Student: The target is profilin-4 isoform X2 from Batoidea, the rays and skates, possibly just one domain of it. The site mixes acidic side chains, amides and exposed aromatic rings across helices and strands. How can a nanobody cover the greasy parts without stranding the polar groups?

The target sequence: MCGNGKNKDKLKMGEYHDLLTQSLLATNHVQDCAIIQLKNLSVMTASIGFKLNTEEIRAFWNAFKQPDIIREYGLFFRNVNYICVRADKDSIYSKYNERGLIFVKTGMYIICATYTKGMYPSVCVEAVEKLGDYFKTKGK

The starting nanobody: QVQLVESGGGLVQAEGSLRLSCLVSGDSFFVNFMGWYRQAPGKQREFVARIFGNGITKYADSVRGRFTISKDNSKKTLYLQMGSLQPEDTAVYYCRLYGSGDYWGQGTQVTVSS

Structure prediction before any mutation:
């Protein structure tokens, strides 16, 4: 690695989309996904057609602040009450039947992904966690 | 931003009934659940009832069978129907909305006389 110290290398917007595509969509076990910037709670990049509104993004951020509530009551998203599988300060895994909603939080981002029938939840979860770890090694 | 305004509190005789309302105003937003909490003098605020976005409800043991939580999405209003009221139900009742934020109303007083 040429760089020393974190955050000296700024990723371009296209590089974030490439990370999303190669790390998540290319697995074929992620339906929709987004990288959310914590600084202003906005979408950095997302899969085509996956449009999160400001209120949805704030709810995701709020869930990380109060994971006990999510563990007990789950997370409501687009008319589905997802049952919590795991919730802590860095990761929230939730599901309803064959559908899943996965979040990983880093220092600078929330990575959001969904899966649906025909997709393996374990592959989706692993992919999201690996991308989160990648950002954490970059100090992001 | 979201504002919650409770109404319907007051003085009622034991074994009586009251219906509390909570009007939600502000821009549309994501809602995980809404609920009612209460705080009696000298006590900590306690959970009373909760309704989730999918309609599932939960109640504190002390009110189960006597209170009913419901919502009317077209009126943006949460309700708490309180029946068989007892002096121990005397408290300030607060509406809560949890989702894109965690919002509370200023409360409405319920006083149950014996």
């Amino acid at each position: 690695m040429c760089g020393n110290g974190k955050n000296k290398d700024k990723l371009k917007m296209g590089e974030y989309h490439d990370l999303l595509t190669q790390s998540l969509l290319a697995t074929n076990h992620v339906q929709d996904c987004a990288i959310i910037q914590l600084k202003n709670l906005s979408v950095m990049t997302a899969s085509i057609g996956f449009k999160l509104n400001t209120e949805e993004i704030r709810a995701f951020w709020n869930a990380f602040k109060q994971p006990d509530i999510i563990r007990e009551y789950g997370l409501f998203f687009r008319n589905v009450n997802y049952i919590c599988v795991r919730a802590d300060k860095d990761s929230i895994y939730s599901k309803y039947n064959e559908r899943g909603l996965i979040f990983v939080k880093t220092g600078m981002y929330i990575i959001c992904a969904t899966y649906t029938k025909g997709m393996y939840p374990s592959v989706c979860v692993e992919a999201v966690e690996k991308l989160g770890d990648y950002f954490k090694t970059k100090g992001k | 931003q979201v504002q919650l305004v409770e109404s319907g509190g007051g003085l009622v005789q034991a074994e009586g009934s009251l219906r509390l309302s909570c009007l939600v105003s502000g821009d549309s937003f994501f809602v995980n659940f809404m609920g009612w909490y209460r705080q009696a003098p000298g006590k900590q605020r306690e959970f009373v009832a909760r309704i989730f976005g999918n309609g599932i409800t939960k109640y504190a043991d002390s009110v189960r069978g006597r209170f009913t939580i419901s919502k009317d999405n077209s009126k943006k209003t949460l309700y708490l129907q309180m029946g068989s009221l007892q002096p121990e139900d005397t408290a300030v009742y607060y509406c809560r909305l949890y989702g894109s934020g965690d919002y509370w109303g200023q409360g409405t007083q319920v006083t149950v006389s014996s």

Tutor: Bear in mind that every structure and every effect on binding here is computed by a model that predicts and rates interfaces, not measured. Numbering runs sequentially along each chain, without antibody conventions. Each step changes the parent, the best design so far.

Student: Take N32→P in the binder's CDR1. N32 hydrogen-bonds to the backbone of target G74 and F76.

Tutor: That variant is expected to be a far weaker binder, and the model cannot place it reliably. Proline has no hydrogen-bonding side chain and constrains the loop, either of which could undo that backbone recognition.

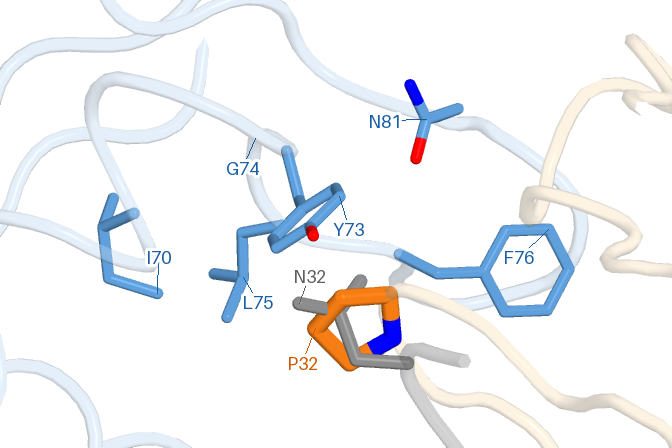
N32→P near target G74, L75 and F76, with the old side chain gray, the new one orange and target residues blue. These views use one predicted model apiece and draw its polar contacts as dashes; the text counts only contacts that most of the models share.

Student: What about F30→L with R96→Q? Binder F30 rests against target E55, A59, F76 and F77, and its backbone bonds to E55. R96, in CDR3, only grazes target Q66 and I69.

Tutor: The pair badly underperforms in silico, leaving no trustworthy pose. Either the lost ring or the lost charge might matter; this step cannot separate them.

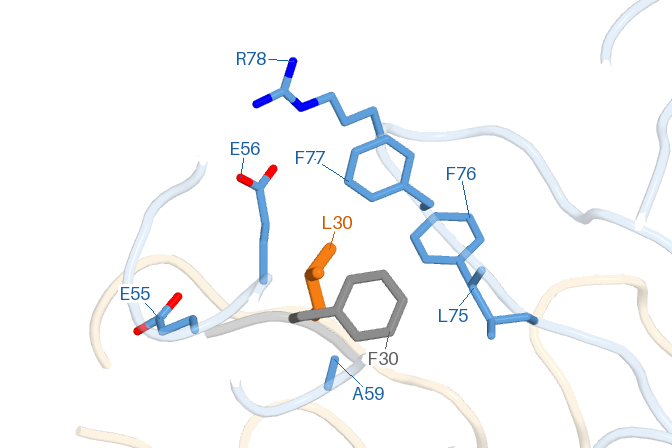
F30→L with target E55, A59, F76 and F77.

Student: And S28→R with F33→H, both in CDR1? S28 brushes target E55, while F33 lies against target I69.

Tutor: Together they are predicted to destabilize the complex severely, and the docking becomes uncertain. Histidine may be too polar a partner for isoleucine, though the arginine could also be responsible.

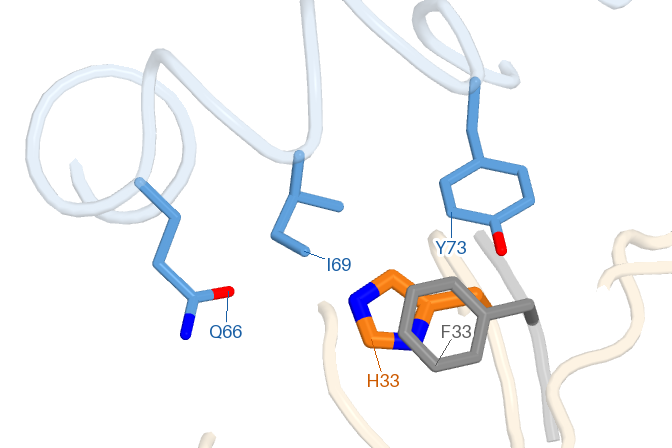
F33→H with target Q66, I69 and Y73.

Student: In CDR2, binder G53 has only glancing contact with target F76. What does G53→P do?

Tutor: It underperforms in silico and yields no dependable pose. Proline probably restricts the backbone in a way this turn accommodates poorly.

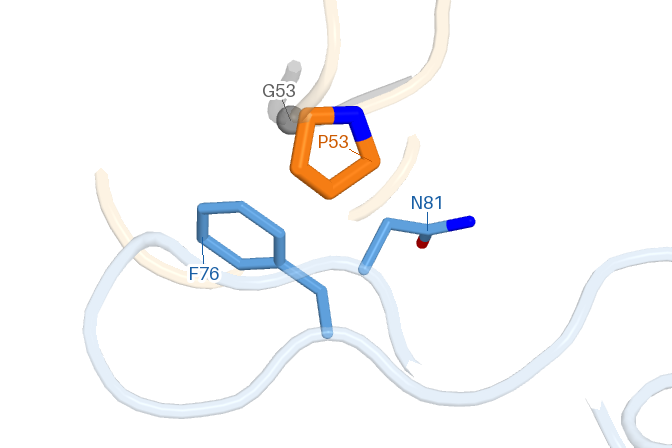
G53→P laid onto the parent's pose, beside target F76 and N81.

Student: Next is Y98→N in CDR3. The tyrosine hydrogen-bonds to target N62 and Q66 and presses against both, as well as I69.

Tutor: This one is expected to be a stronger binder and becomes the parent. N98 keeps the bond to Q66, while binder D102 gains contact with Q66 and binder N32 with target L75. F30 loses its backbone bond to E55 and its contact with F76, and binder S100 leaves E55. A compact amide plausibly suits this amide-rich patch and lets the loops resettle.

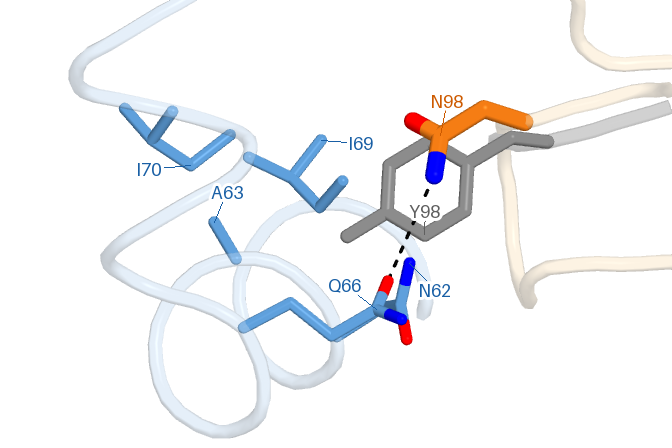
Y98→N with target N62, Q66 and I69.

Student: Now F29→Y, F30→V, N32→Q and G53→A together. F29's backbone bonds to target E55, and F30 covers E55, E56 and A59. N32 bonds to the G74 and F76 backbone and touches L75; G53 skims F76 and N81.

Tutor: The set is predicted to stabilize the complex, so all four carry forward. V30 covers the same helix residues. Q32 bonds to the F76 backbone and, like A53, nestles against that residue. Binder S100 regains E55 and adds a backbone bond to N62. Meanwhile Y29 loses the E55 bond, and binder F33 and R50 let go of target Y73. Closer packing around F76 may explain the gain, but no swap earns individual credit.

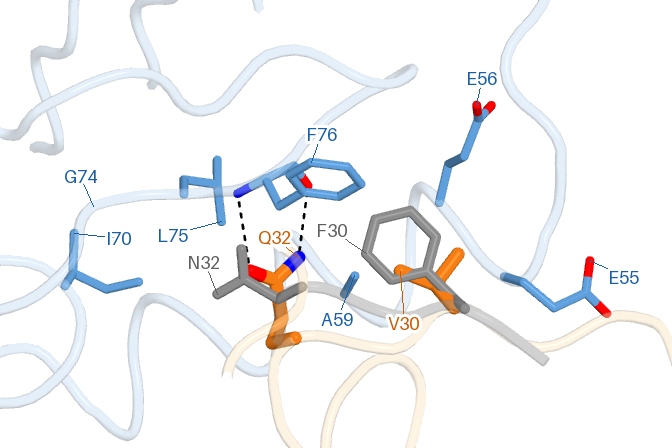
F30→V and N32→Q with target E55, E56, A59 and F76.

Student: Suppose V30→T and F52→L join the reversions A53→G and N98→Y. V30 sits on target E55, E56 and A59, F52 on I69 and Y73, and A53 on F76; N98 bonds to Q66.

Tutor: A weaker binder is expected, so the parent stays. T30 holds only E55, L52 hardly reaches Y73, and G53 slips away from F76. Y98 trades the Q66 bond for one to the N62 backbone and contact with I69. Binder F33 and R50 recover Y73, and binder N54 moves from N81 to F76, but the thinner packing elsewhere seems to outweigh that.

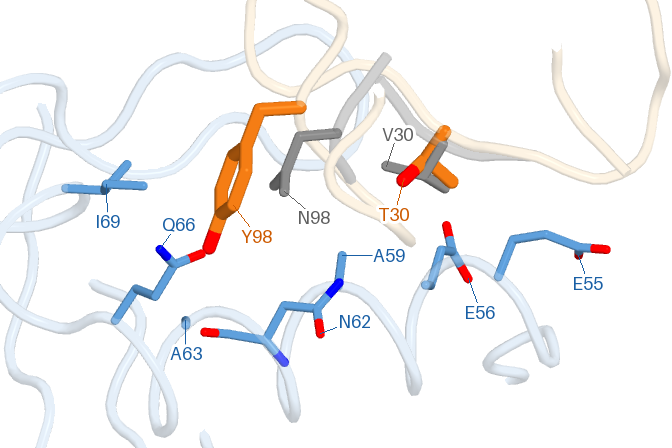
V30→T and N98→Y with target E55, A59, N62 and Q66.

Student: Binder G99 hydrogen-bonds to target N62 through its backbone. How does G99→E fare?

Tutor: In silico it underperforms by a wide margin, with no credible pose. The close backbone approach may leave no room for a side chain, or the loop may need angles that glycine adopts most easily.

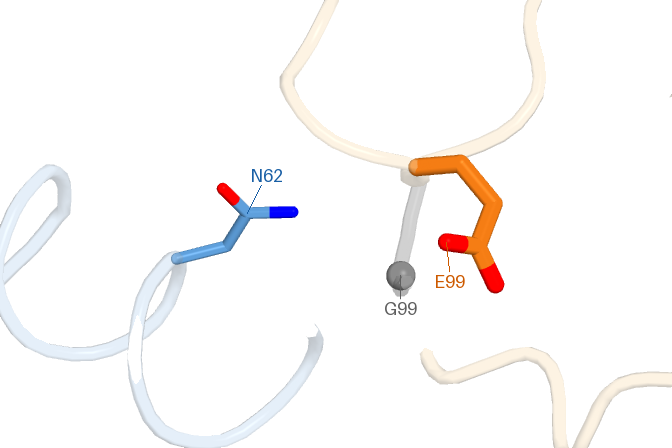
G99→E laid onto the parent's pose, beside target N62.

Student: Then G99→S with S100→T? Both old residues make backbone bonds to target N62, and S100 also touches E55.

Tutor: These swaps are predicted to destabilize the complex greatly, and no clear binding geometry emerges. That fits a need for glycine at 99, although threonine's branching could contribute.

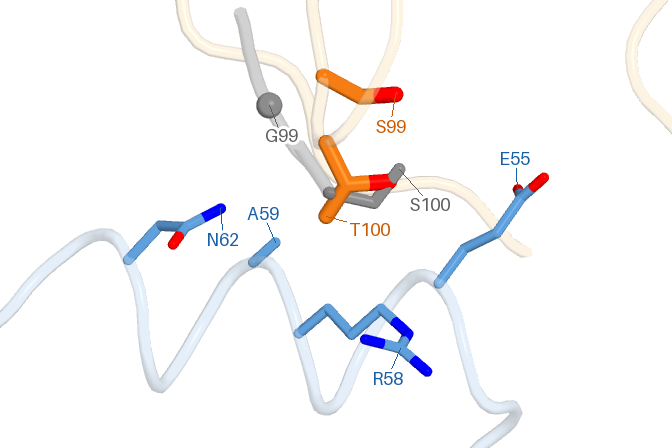
G99→S and S100→T with target E55, R58, A59 and N62.

Student: Consider F33→Y, A53→I, N54→R and G99→Q. The old residues meet target I69, F76, N81 and N62, respectively.

Tutor: Expect a much weaker binder, whose placement the model cannot settle. Every swap adds bulk. Losing G99 might be enough, so the other three remain hard to judge.

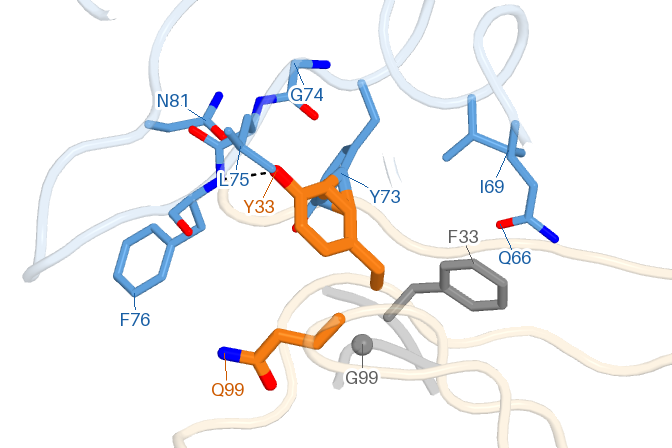
F33→Y and G99→Q with target residues including I69, Y73 and F76.

Student: What of F52→L with I56→R in CDR2? F52 leans on target I69 and Y73, and I56 on Y73.

Tutor: This design outperforms the parent by a wide margin in silico and replaces it. L52 sits against Y73, while R56 finds no lasting partner. Binder F33 and R50 return to Y73 and N54 gains F76, though S100 loses its backbone bond to N62. Perhaps the swaps let neighbors close around Y73, and arginine's charge may suit the acidic surface. Yet L52 and similar gains also appear in an earlier losing set, so neither those contacts nor leucine alone explains the result.

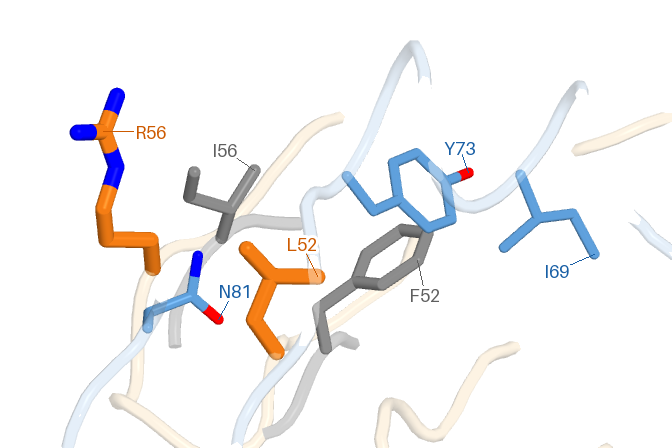
F52→L and I56→R with target I69, Y73 and N81.

Student: Binder Q32 touches target F76 and bonds to its backbone. What happens with Q32→K?

Tutor: The prediction is a heavily destabilized complex with no reliable arrangement. Asparagine and glutamine can both donate and accept hydrogen bonds; lysine only donates, and may bring an unpaired charge into the interface.

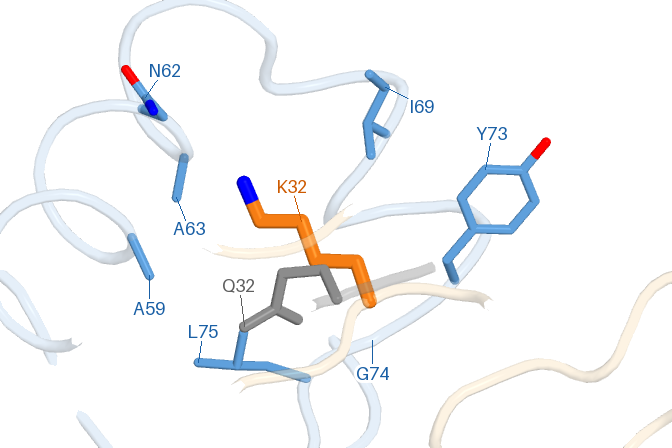
Q32→K with target I69, Y73, G74 and L75.

Student: And A53→N with G99→A? A53 contacts target F76, and G99 has its backbone bond to N62.

Tutor: The variant falls far short, underperforming in silico without a convincing pose. Even a methyl group may be too much at 99, but a polar side chain beside F76 is another suspect.

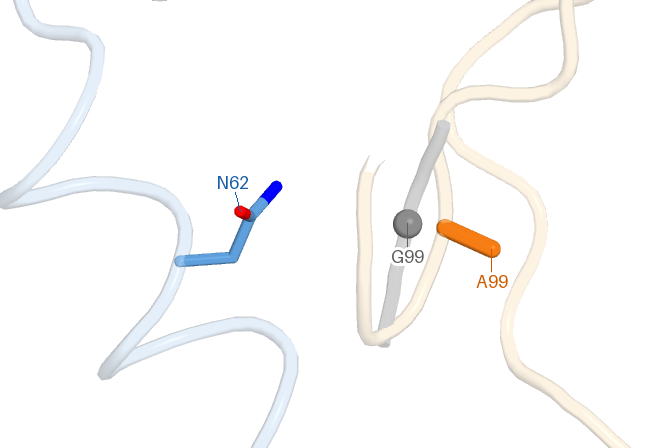
G99→A beside target N62.

Student: Try R50→T, L52→Y, N54→S and R96→Y. R50 and L52 lie against target Y73, N54 against F76 and N81, and R96 just reaches Q66 and I69.

Tutor: It is expected to be a considerably weaker binder. Y52 still meets Y73, and Y96 remains marginal. T50 and S54 scarcely reach their former partners, and binder N98 loses a bond that the parent makes to N62. The shorter side chains probably leave the aromatic patch less covered, and removing the arginines may also cost electrostatic attraction.

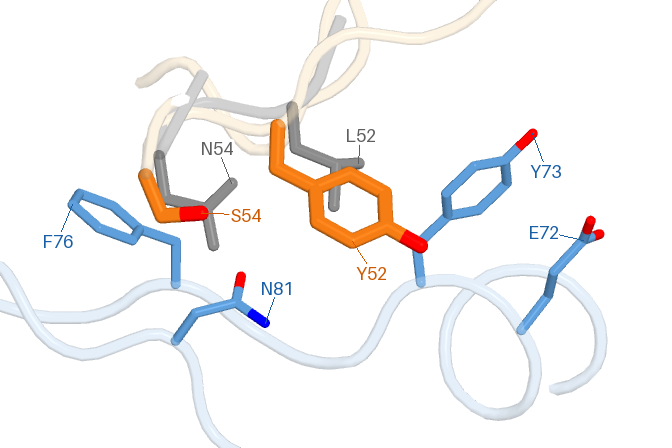
L52→Y and N54→S with target E72, Y73, F76 and N81.

Student: How about V30→H, V31→Y, F33→Y and N98→P? V30 rests on target E55, E56 and A59, V31 grazes F76, F33 spans I69 and Y73, and N98 bonds to N62 and Q66.

Tutor: They are predicted to destabilize the complex sharply, leaving the pose in doubt. Proline cannot supply N98's side-chain bonds, and the enlarged CDR1 may be crowded, but the blame cannot be divided.

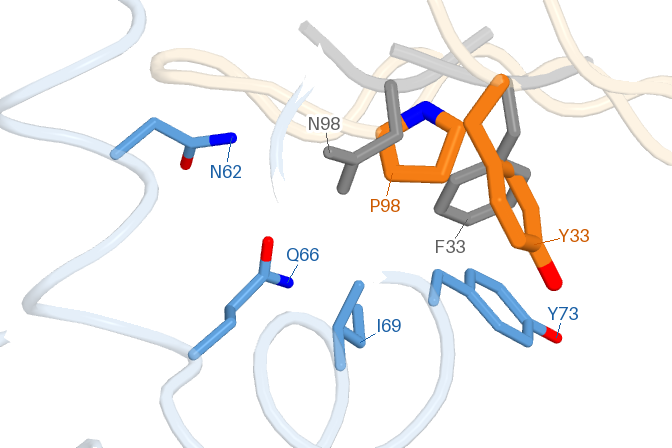
F33→Y and N98→P laid onto the parent's pose, with target N62, Q66, I69 and Y73.

Student: Take Y29→H, R96→P, N98→F and G99→S. Y29 is at the edge of target E55, and R96 of Q66 and I69. N98 bonds to N62 and Q66, and G99's backbone to N62.

Tutor: This combination strongly underperforms in silico and has no well-defined placement. It removes the amide at 98 and the glycine at 99 while putting proline at the base of CDR3, so a disrupted loop is a reasonable guess.

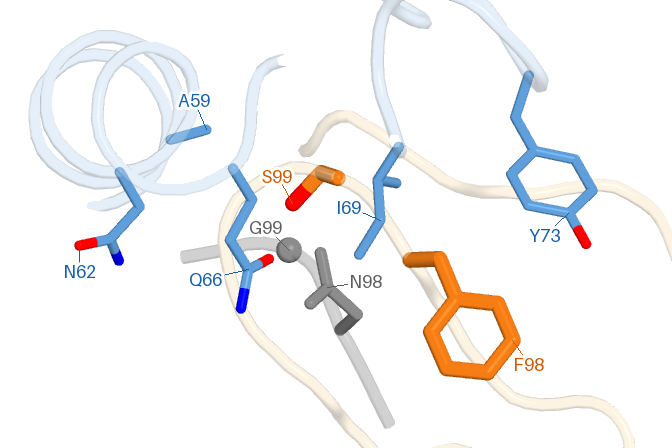
N98→F and G99→S with target N62, Q66 and I69.

Student: Binder K58 forms a salt bridge with target E72. What does K58→L do?

Tutor: It is expected to give a weaker binder, and is not kept. L58 settles against Y73 and binder R50 gains a hydrogen bond to that tyrosine, but the salt bridge goes, as does a bond from binder D102 to Q66. The new contacts apparently do not repay those losses.

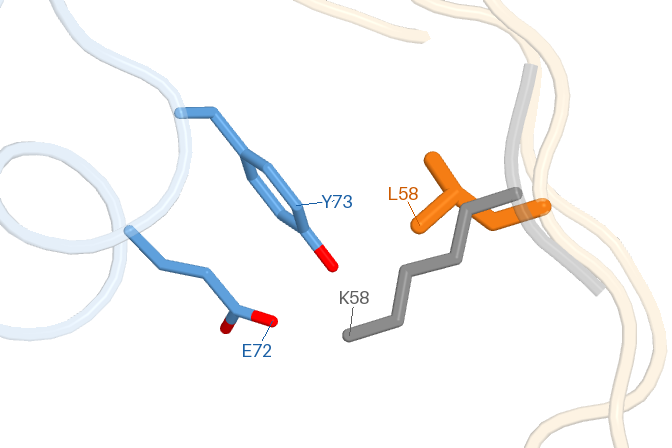
K58→L with target E72 and Y73.

Student: Which design comes out best overall?

Tutor: The one carrying F29→Y, F30→V, N32→Q, F52→L, G53→A, I56→R and Y98→N. It is expected to be a far stronger binder than the start, and its interface is modelled with confidence.

Its sequence: QVQLVESGGGLVQAEGSLRLSCLVSGDSYVVQFMGWYRQAPGKQREFVARILANGRTKYADSVRGRFTISKDNSKKTLYLQMGSLQPEDTAVYYCRLNGSGDYWGQGTQVTVSS

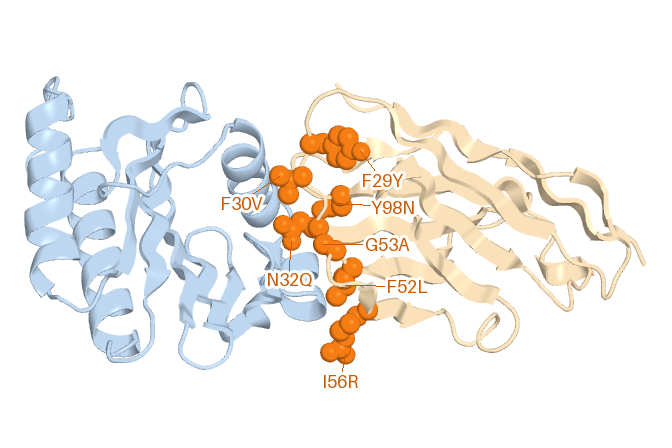
The whole final complex, target pale blue and binder pale orange, with side chains that differ from the start as orange spheres.

Student: So what does this target want from a binder?

Tutor: The predictions favor close packing around its aromatic residues, flanked by matched polar groups. Target I69 and Y73 take binder F33, with L52 and R50 also covering Y73. Target F76 takes a small A53, N54 alongside, and an amide at 32 that bonds to its backbone. Binder V30 covers the helix at E55, E56 and A59, with S100 bonding to E55.

For target N62 and Q66, the predictions favor a compact amide at 98 and glycine at 99, with D102 also bonding to Q66. Opposite target E72, they favor a positive charge at 58.

They disfavor proline at 32 or 53, lysine at 32 and leucine at 58. Every design replacing G99 also fares poorly, though only glutamate appears alone. Evidence against changing F33 or shortening R50 and N54 is softer, because those swaps always come with others.